Minibinder variants against a Strongyloidea DUF4440 domain-containing protein

A histidine, set beside a tyrosine on a beta strand, marked the binding site on this DUF4440 domain-containing protein from Strongyloidea. Around it lay a sheet bearing isoleucine, valine and methionine side chains, bordered by polar loops. A 90-residue minibinder was modelled with two of its helices across this surface. All structures and outcomes here were computed, and none reflects a measured affinity.

Target sequence: MHVLHPYTNAKNILKPLVDQYIKAIEDQQWDKTVAFFDDDGVLVQAGKKGVYGKEAIKQELQEFDKMAGKRKTKILSDTYQMTQDYVIITTDYESTTEKMGVLKGKATQIWKKSNNKYLIYHEMFSIA

Starting binder: SEADDENFVYTPDNLELIQTLRNLFEEGREFFIEEGERVGKDDPELVRAMRAHFRELRDLVEDLLRGGNISRETAEELLRELEEAEEAAE

Each step mutated the best binder so far, called the incumbent, and was judged against it.

Step 1. Phe31Trp, Arg48His and Asn69Asp came together. Phe31, in helix 1, had rested on target Val42 and Gly50 through Tyr52; Arg48, in helix 2, had formed a salt bridge with target Asp40; loop residue Asn69 had grazed target Gln81 and Met82. Predicted binding was on par with the incumbent, which stayed. Trp31 hydrogen-bonded to the target's Gly50 backbone but left Val42 and Tyr52, while His48 hydrogen-bonded to Asp40. Gains and losses may have cancelled.

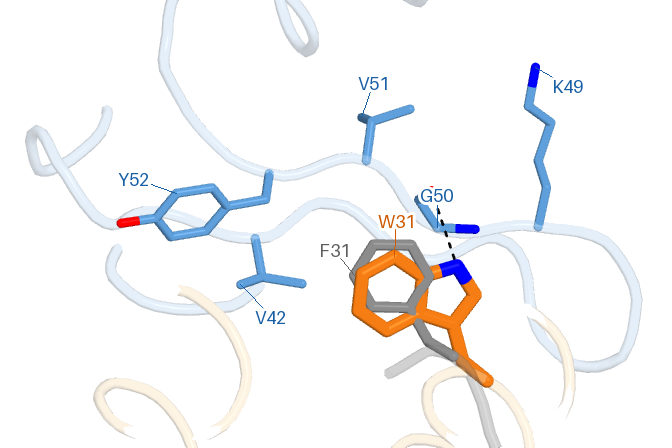
Phe31Trp near target Val42 and Lys49 through Tyr52, with the old side chain gray, the new one orange and target residues blue. These views use one predicted model apiece and draw its polar contacts as dashes; a bond that most other predictions lack is treated as absent in the text.

Step 2. Leu57Phe changed a helix 2 residue that had only brushed target Ile110. The computed interface was better, and the variant became the incumbent. Phe57 lay against target Ile110 and His122, and binder His53 gained contacts with target Val42 and Tyr121. The larger ring probably filled space over the sheet in this pose.

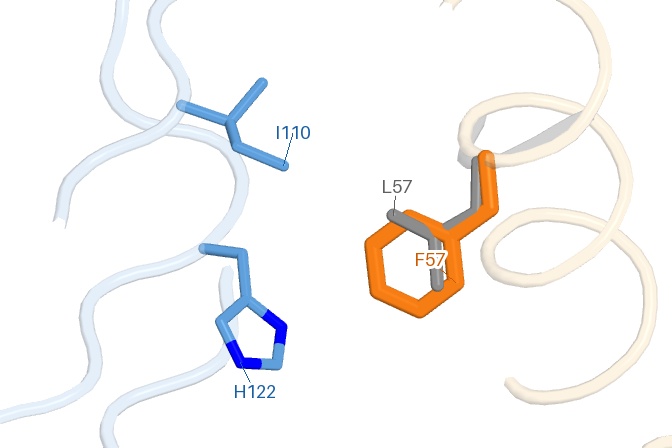
Leu57Phe beside target Ile110 and His122.

Step 3. Glu56Asn, Phe57Leu and Arg66Tyr all fell in helix 2. Glu56 had bonded to target Tyr86 and Lys112, Phe57 had covered target Ile110 and His122, and Arg66 had skimmed target Gln84. With these mutations, the predicted hold tightened greatly, and all three were carried forward. The binder shifted, and Asn56 hydrogen-bonded to the target's Asp40 and Tyr121 backbones and the Tyr121 side chain. Leu57 retained target His122, while Tyr66 remained marginal. A short amide suits backbone hydrogen bonding and may explain the gain, although it was not tested alone.

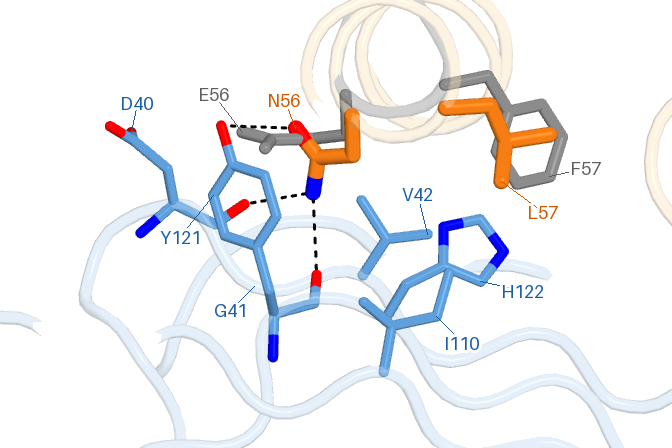
Glu56Asn and Phe57Leu near target Asp40, Ile110, Tyr121 and His122, with the old binder laid onto the new pose.

Step 4. Leu24Tyr, Arg48Val and Leu60Trp spanned both helices. Leu24 had touched target Thr108 and Met124, Arg48 had leaned on target Tyr52, and Leu60 had sat among target Tyr86, Ile88 and Ile110. The variant was predicted to bind far worse and was dropped. Tyr24 added hydrogen bonds to target His122 and Met124, and the other two kept their partners, but binder Leu17 lost target Gln81 and Ile88. The bulky aromatics may have propped the helices away from the sheet.

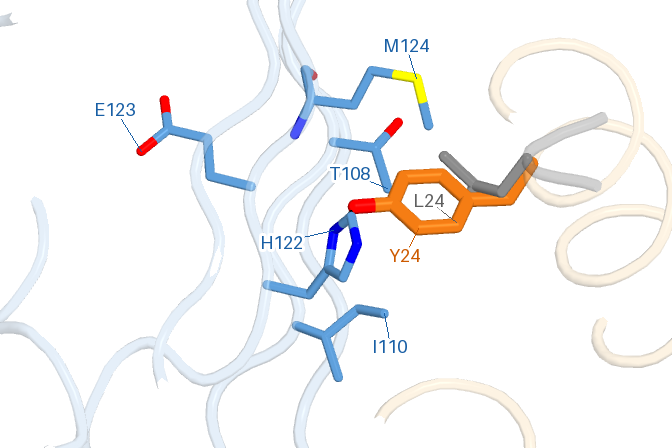
Leu24Tyr among target Thr108, Ile110, His122 and Met124.

Step 5. Asp63Glu lengthened a helix 2 residue that had hydrogen-bonded to target Thr83 and the backbones of Gln84 and Asp85. The binder was expected to stick about as before, so Asp63 stayed. Glu63 preserved those bonds, still close to the like charge of target Asp85. This loop apparently accepted a carboxylate at either length.

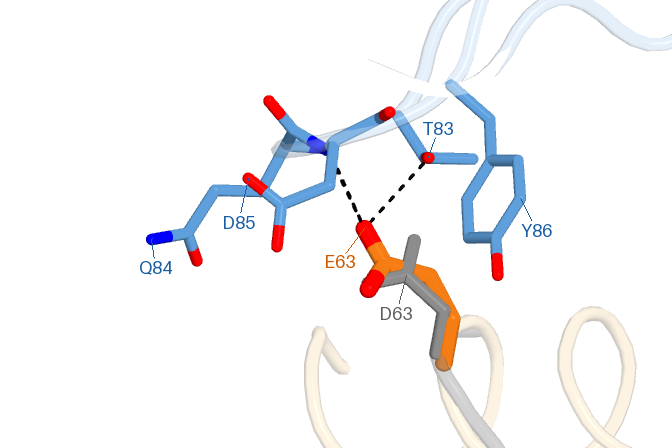
Asp63Glu beside target Thr83 through Tyr86.

Step 6. Ala52Met, Asn56Leu and Asn69Tyr followed. Ala52 had touched target Tyr52, Asn56 had bonded to target Asp40 and Tyr121, and Asn69 had grazed target Met82 and Thr83. Modelled binding was far looser, and the incumbent stood. In a shifted pose, Met52 met target Asp40 and Tyr69 reached target Pro6, Met82 and Thr83. Leu56 lay against target Tyr86, Ile110 and Tyr121 without the amide's hydrogen bonds, a plausible but unisolated cause.

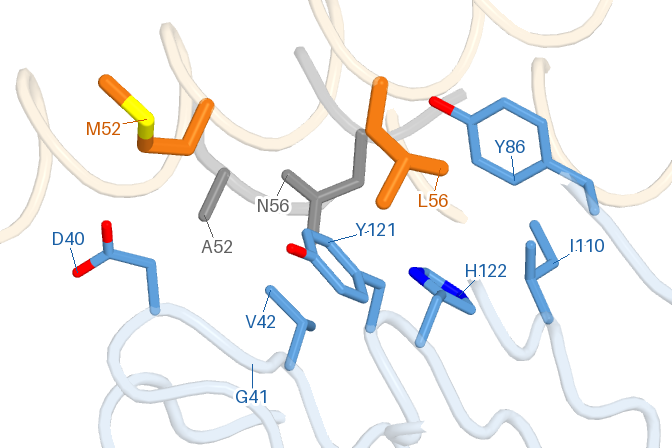
Asn56Leu and Ala52Met near target Asp40, Tyr86, Ile110 and Tyr121.

Step 7. Gly28Ile was paired with Asp63Thr. Gly28, in helix 1, had scarcely reached target Met124, while Asp63 had engaged the target's Thr83 loop. The computed interface was far worse, and neither mutation was kept. The pose moved, with Ile28 against target His122 and Thr63 touching target Thr83 and Gln84 without hydrogen bonds. Either the added bulk or the missing carboxylate could have been responsible.

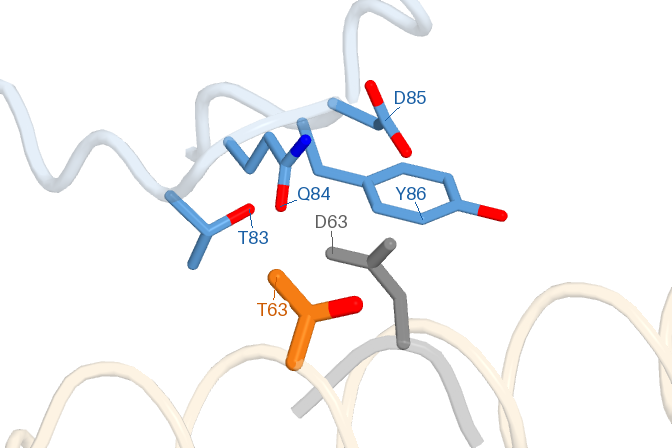
Asp63Thr beside target Thr83 through Tyr86.

Step 8. Glu27Ile, Glu45Trp and Leu64Thr were combined. Glu27, in helix 1, had contacted target Met124; in helix 2, Glu45 had brushed target Lys49 and Leu64 had rested on target Thr83. The predicted hold loosened sharply, leaving the incumbent in place. Ile27 and Thr64 kept those partners and Trp45 made little contact, but binder Arg55 and Asn56 lost their bonds to the target's Asp40 backbone. Contacts at the mutated positions did not explain the decline.

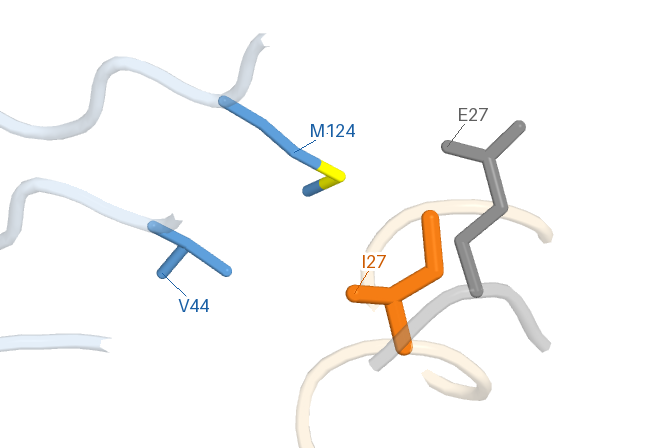
Glu27Ile near target Val44 and Met124.

Step 9. Asp59Ile and Asp63Ile replaced two helix 2 acids that had hydrogen-bonded to the target's Tyr121 and Thr83 loop, respectively. The variant was predicted to bind far worse and was set aside. Ile59 hardly reached the target, and Ile63 touched only target Tyr86. Nonpolar side chains cannot supply those hydrogen bonds, which probably mattered at one or both positions.

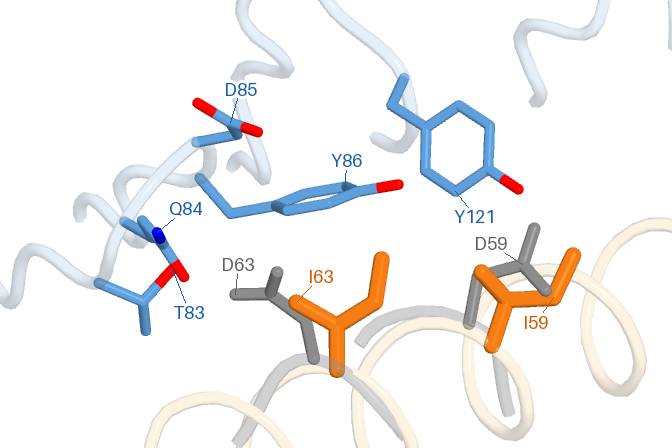
Asp63Ile and Asp59Ile near target Thr83 through Tyr86 and Tyr121.

Step 10. Leu24Phe, Leu60Asp and Asp63Ser altered two leucines that had faced the target's sheet and the acid that had held its Thr83 loop. The binder was expected to stick far less tightly, and the incumbent remained. No reliable pose emerged, so new contacts could not be assigned. Placing a charge against target Ile88 and Ile110 was plausibly costly, as was removing the loop's partner.

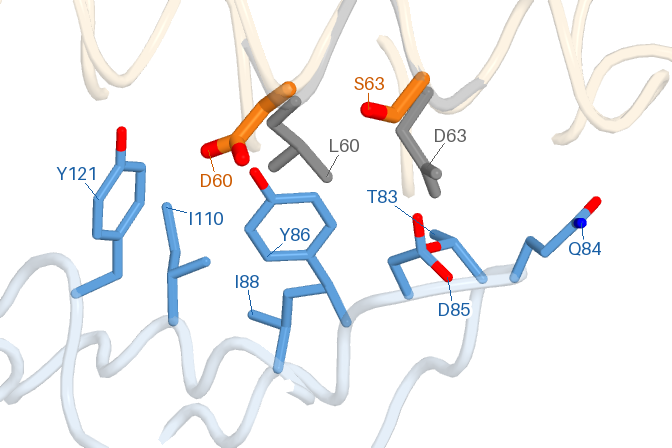
Asp63Ser and Leu60Asp near target Thr83 through Tyr86, Ile88 and Ile110, with the variant laid onto the earlier pose.

Step 11. Asp13Glu, Asp59Ile and Gly67Asn came next. Loop residue Asp13 had grazed target Gln81, Asp59 had bonded to target Tyr121, and Gly67, in helix 2, had skimmed target Gln84. Predicted binding was level with the incumbent, which stayed. Glu13 and Ile59 made little or no contact, while Asn67 hydrogen-bonded to target Gln84 and Asp85. Unless new bonds masked a cost, Asp59 was dispensable, pointing to Asp63Ile as the larger problem in step 9.

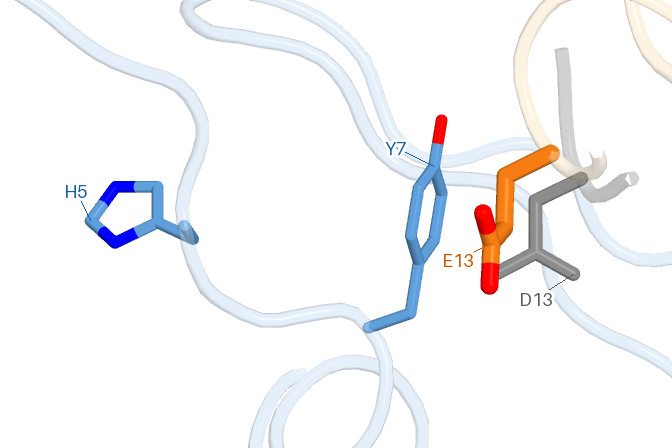
Asp13Glu with target His5 and Tyr7.

Step 12. Glu45Phe and Asp63Ser changed one acid that had lightly touched target Lys49, Val51 and Ala56, and another that had bonded to the target's Thr83 loop. The computed interface was worse, and the pair was dropped. Phe45 found no steady partner, and Ser63 contacted only target Tyr86. Serine was probably unable to reproduce the carboxylate's several hydrogen bonds.

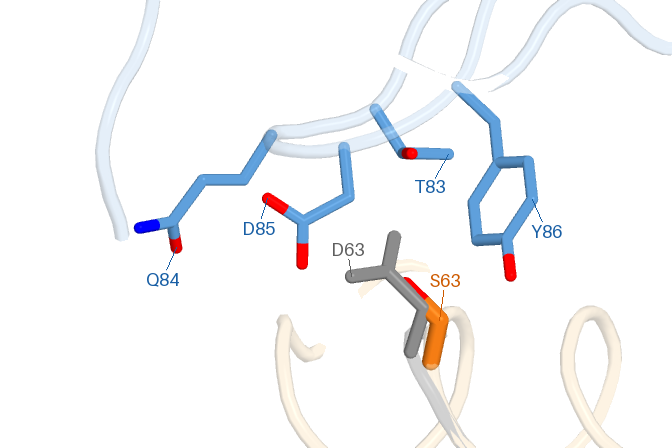
Asp63Ser beside target Thr83 through Tyr86.

Step 13. Phe31His came with Leu64Ala. Phe31 had lain along target Val44 and Ala46 through Gly50, and Leu64 against target Thr83. With both present, the predicted hold tightened, making this the incumbent. His31 kept most of the ring's contacts and hydrogen-bonded to the target's Gly47 backbone, while Ala64 largely withdrew from Thr83. Binder Phe32 gained target Val44, and binder Glu35 gained target Lys49 and Gly50. A polar ring may have suited this turn's exposed backbone, though the alanine could also have contributed.

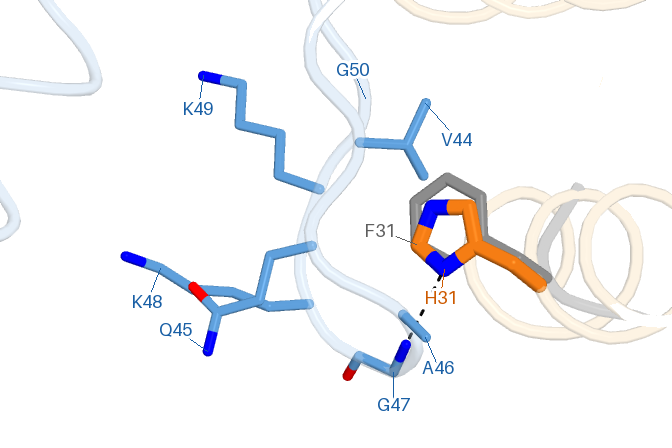
Phe31His along target Val44 through Gly50.

Step 14. Glu35Pro and Tyr66Met were made together. Glu35, in helix 1, had touched target Lys49 and bonded to the Gly50 backbone, while Tyr66 had rested on target Gln84. The variant was predicted to bind far worse and was discarded. Pro35 had no steady contact, Met66 only grazed target Gln84, and binder His31 and Arg38 both lost contacts. Proline, which lacks a backbone amide hydrogen, may have disturbed the helix.

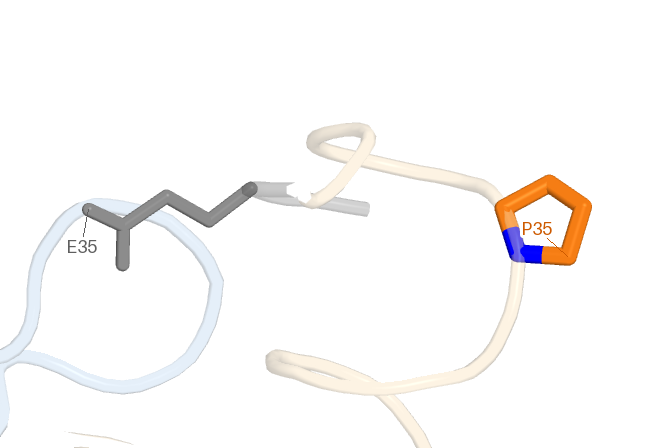
Glu35Pro, with the old binder laid onto the new pose and no target residue close enough to draw.

Step 15. Glu45Asp, Ala52Leu and Ala64Pro all lay in helix 2. Glu45 had formed a salt bridge with target Lys49, Ala52 had touched target Tyr52, and Ala64 had brushed target Thr83. The binder was expected to stick less tightly, so the incumbent stood. Asp45 lost the bridge, while Leu52 and Pro64 sat against target Tyr52 and Thr83, respectively. The shorter acid or strain from proline could account for the decline.

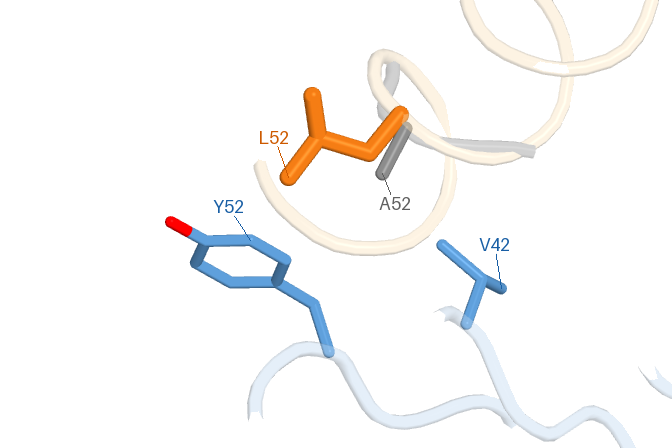
Ala52Leu near target Val42 and Tyr52.

Step 16. Arg38Lys, Leu60Val and Glu76Arg placed one mutation each in helices 1, 2 and 3. Arg38 had bonded to the target's Lys48 backbone, Leu60 had contacted target Thr83, Tyr86, Ile88 and Ile110, and Glu76 had lacked a steady partner. Modelled binding was on par with the incumbent, which was retained. Lys38 bonded to the target's Gly47 backbone, Val60 kept target Tyr86 and Ile110, and Arg76 stayed unengaged. The two conservative swaps apparently preserved enough of the original chemistry.

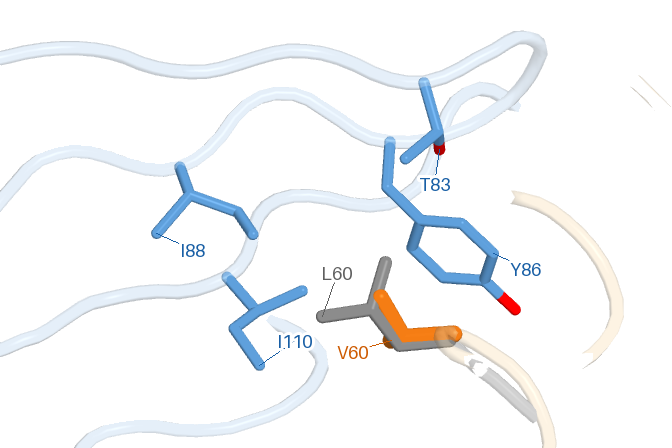
Leu60Val among target Thr83, Tyr86, Ile88 and Ile110.

Step 17. Leu17Gln accompanied Tyr66Leu. Leu17, in helix 1, had grazed target Gln81, Thr83 and Ile88, and Tyr66 had leaned on target Gln84. The computed interface was about equal, and neither mutation was kept. Gln17 hydrogen-bonded to target Gln81 and the Met82 backbone, while Leu66 hardly reached target Gln84. The effects may have offset each other, or both may have been small.

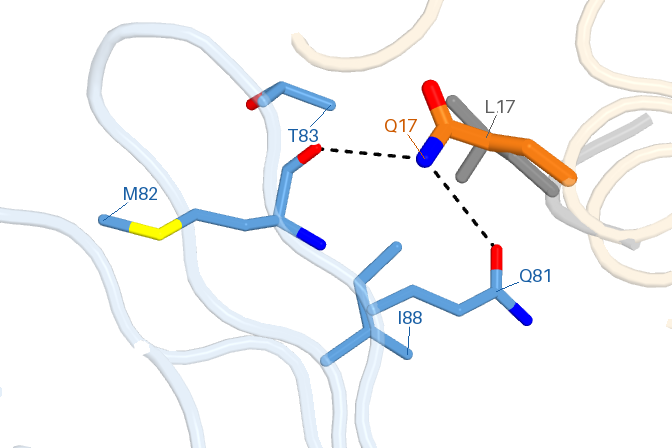
Leu17Gln near target Gln81, Met82, Thr83 and Ile88.

Step 18. Glu16Ser shortened a helix 1 residue that had rested on target Gln81. The predicted hold was essentially unchanged, and the incumbent stayed. Ser16 only brushed that glutamine, suggesting that the contact contributed little.

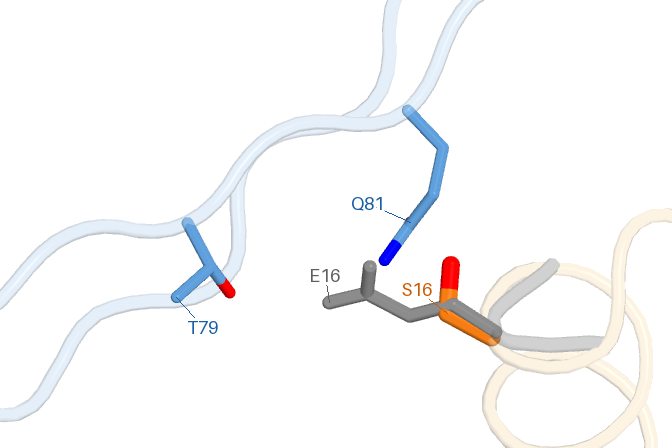
Glu16Ser near target Thr79 and Gln81.

The best design overall came from step 13. It differed from the start by Phe31His, Glu56Asn, Leu64Ala and Arg66Tyr, and was predicted to bind far better, with a confidently modelled interface.

Final binder: SEADDENFVYTPDNLELIQTLRNLFEEGREHFIEEGERVGKDDPELVRAMRAHFRNLRDLVEDALYGGNISRETAEELLRELEEAEEAAE

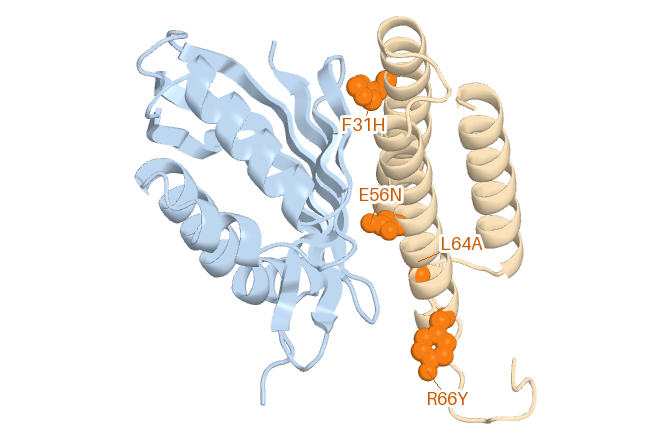
The whole final complex, with the target pale blue, the binder pale orange and side chains that differ from the start as orange spheres.

The predictions favored a binder with moderate hydrophobic side chains over the target's sheet and hydrogen bonds to the exposed backbone around it. Three polar binder positions stood out: asparagine at 56 for target Asp40 and Tyr121, aspartate or glutamate at 63 for target Thr83 through Asp85, and histidine at 31 for the turn at target Gly47, supported by binder Glu35 and Arg38. Between them, binder leucines 24, 57 and 60 covered target Tyr86, Ile88, Thr108, Ile110, His122 and Met124, with valine tolerated at 60. Binder positions 16, 17, 59 and 66 appeared more permissive.

The predictions disfavored variants that removed the carboxylate at binder position 63, made 56 hydrophobic, put large aromatics at 24 or 60, charged 60, or introduced proline into either contacting helix. Most of these mutations came in combinations, so their individual effects remained inferences.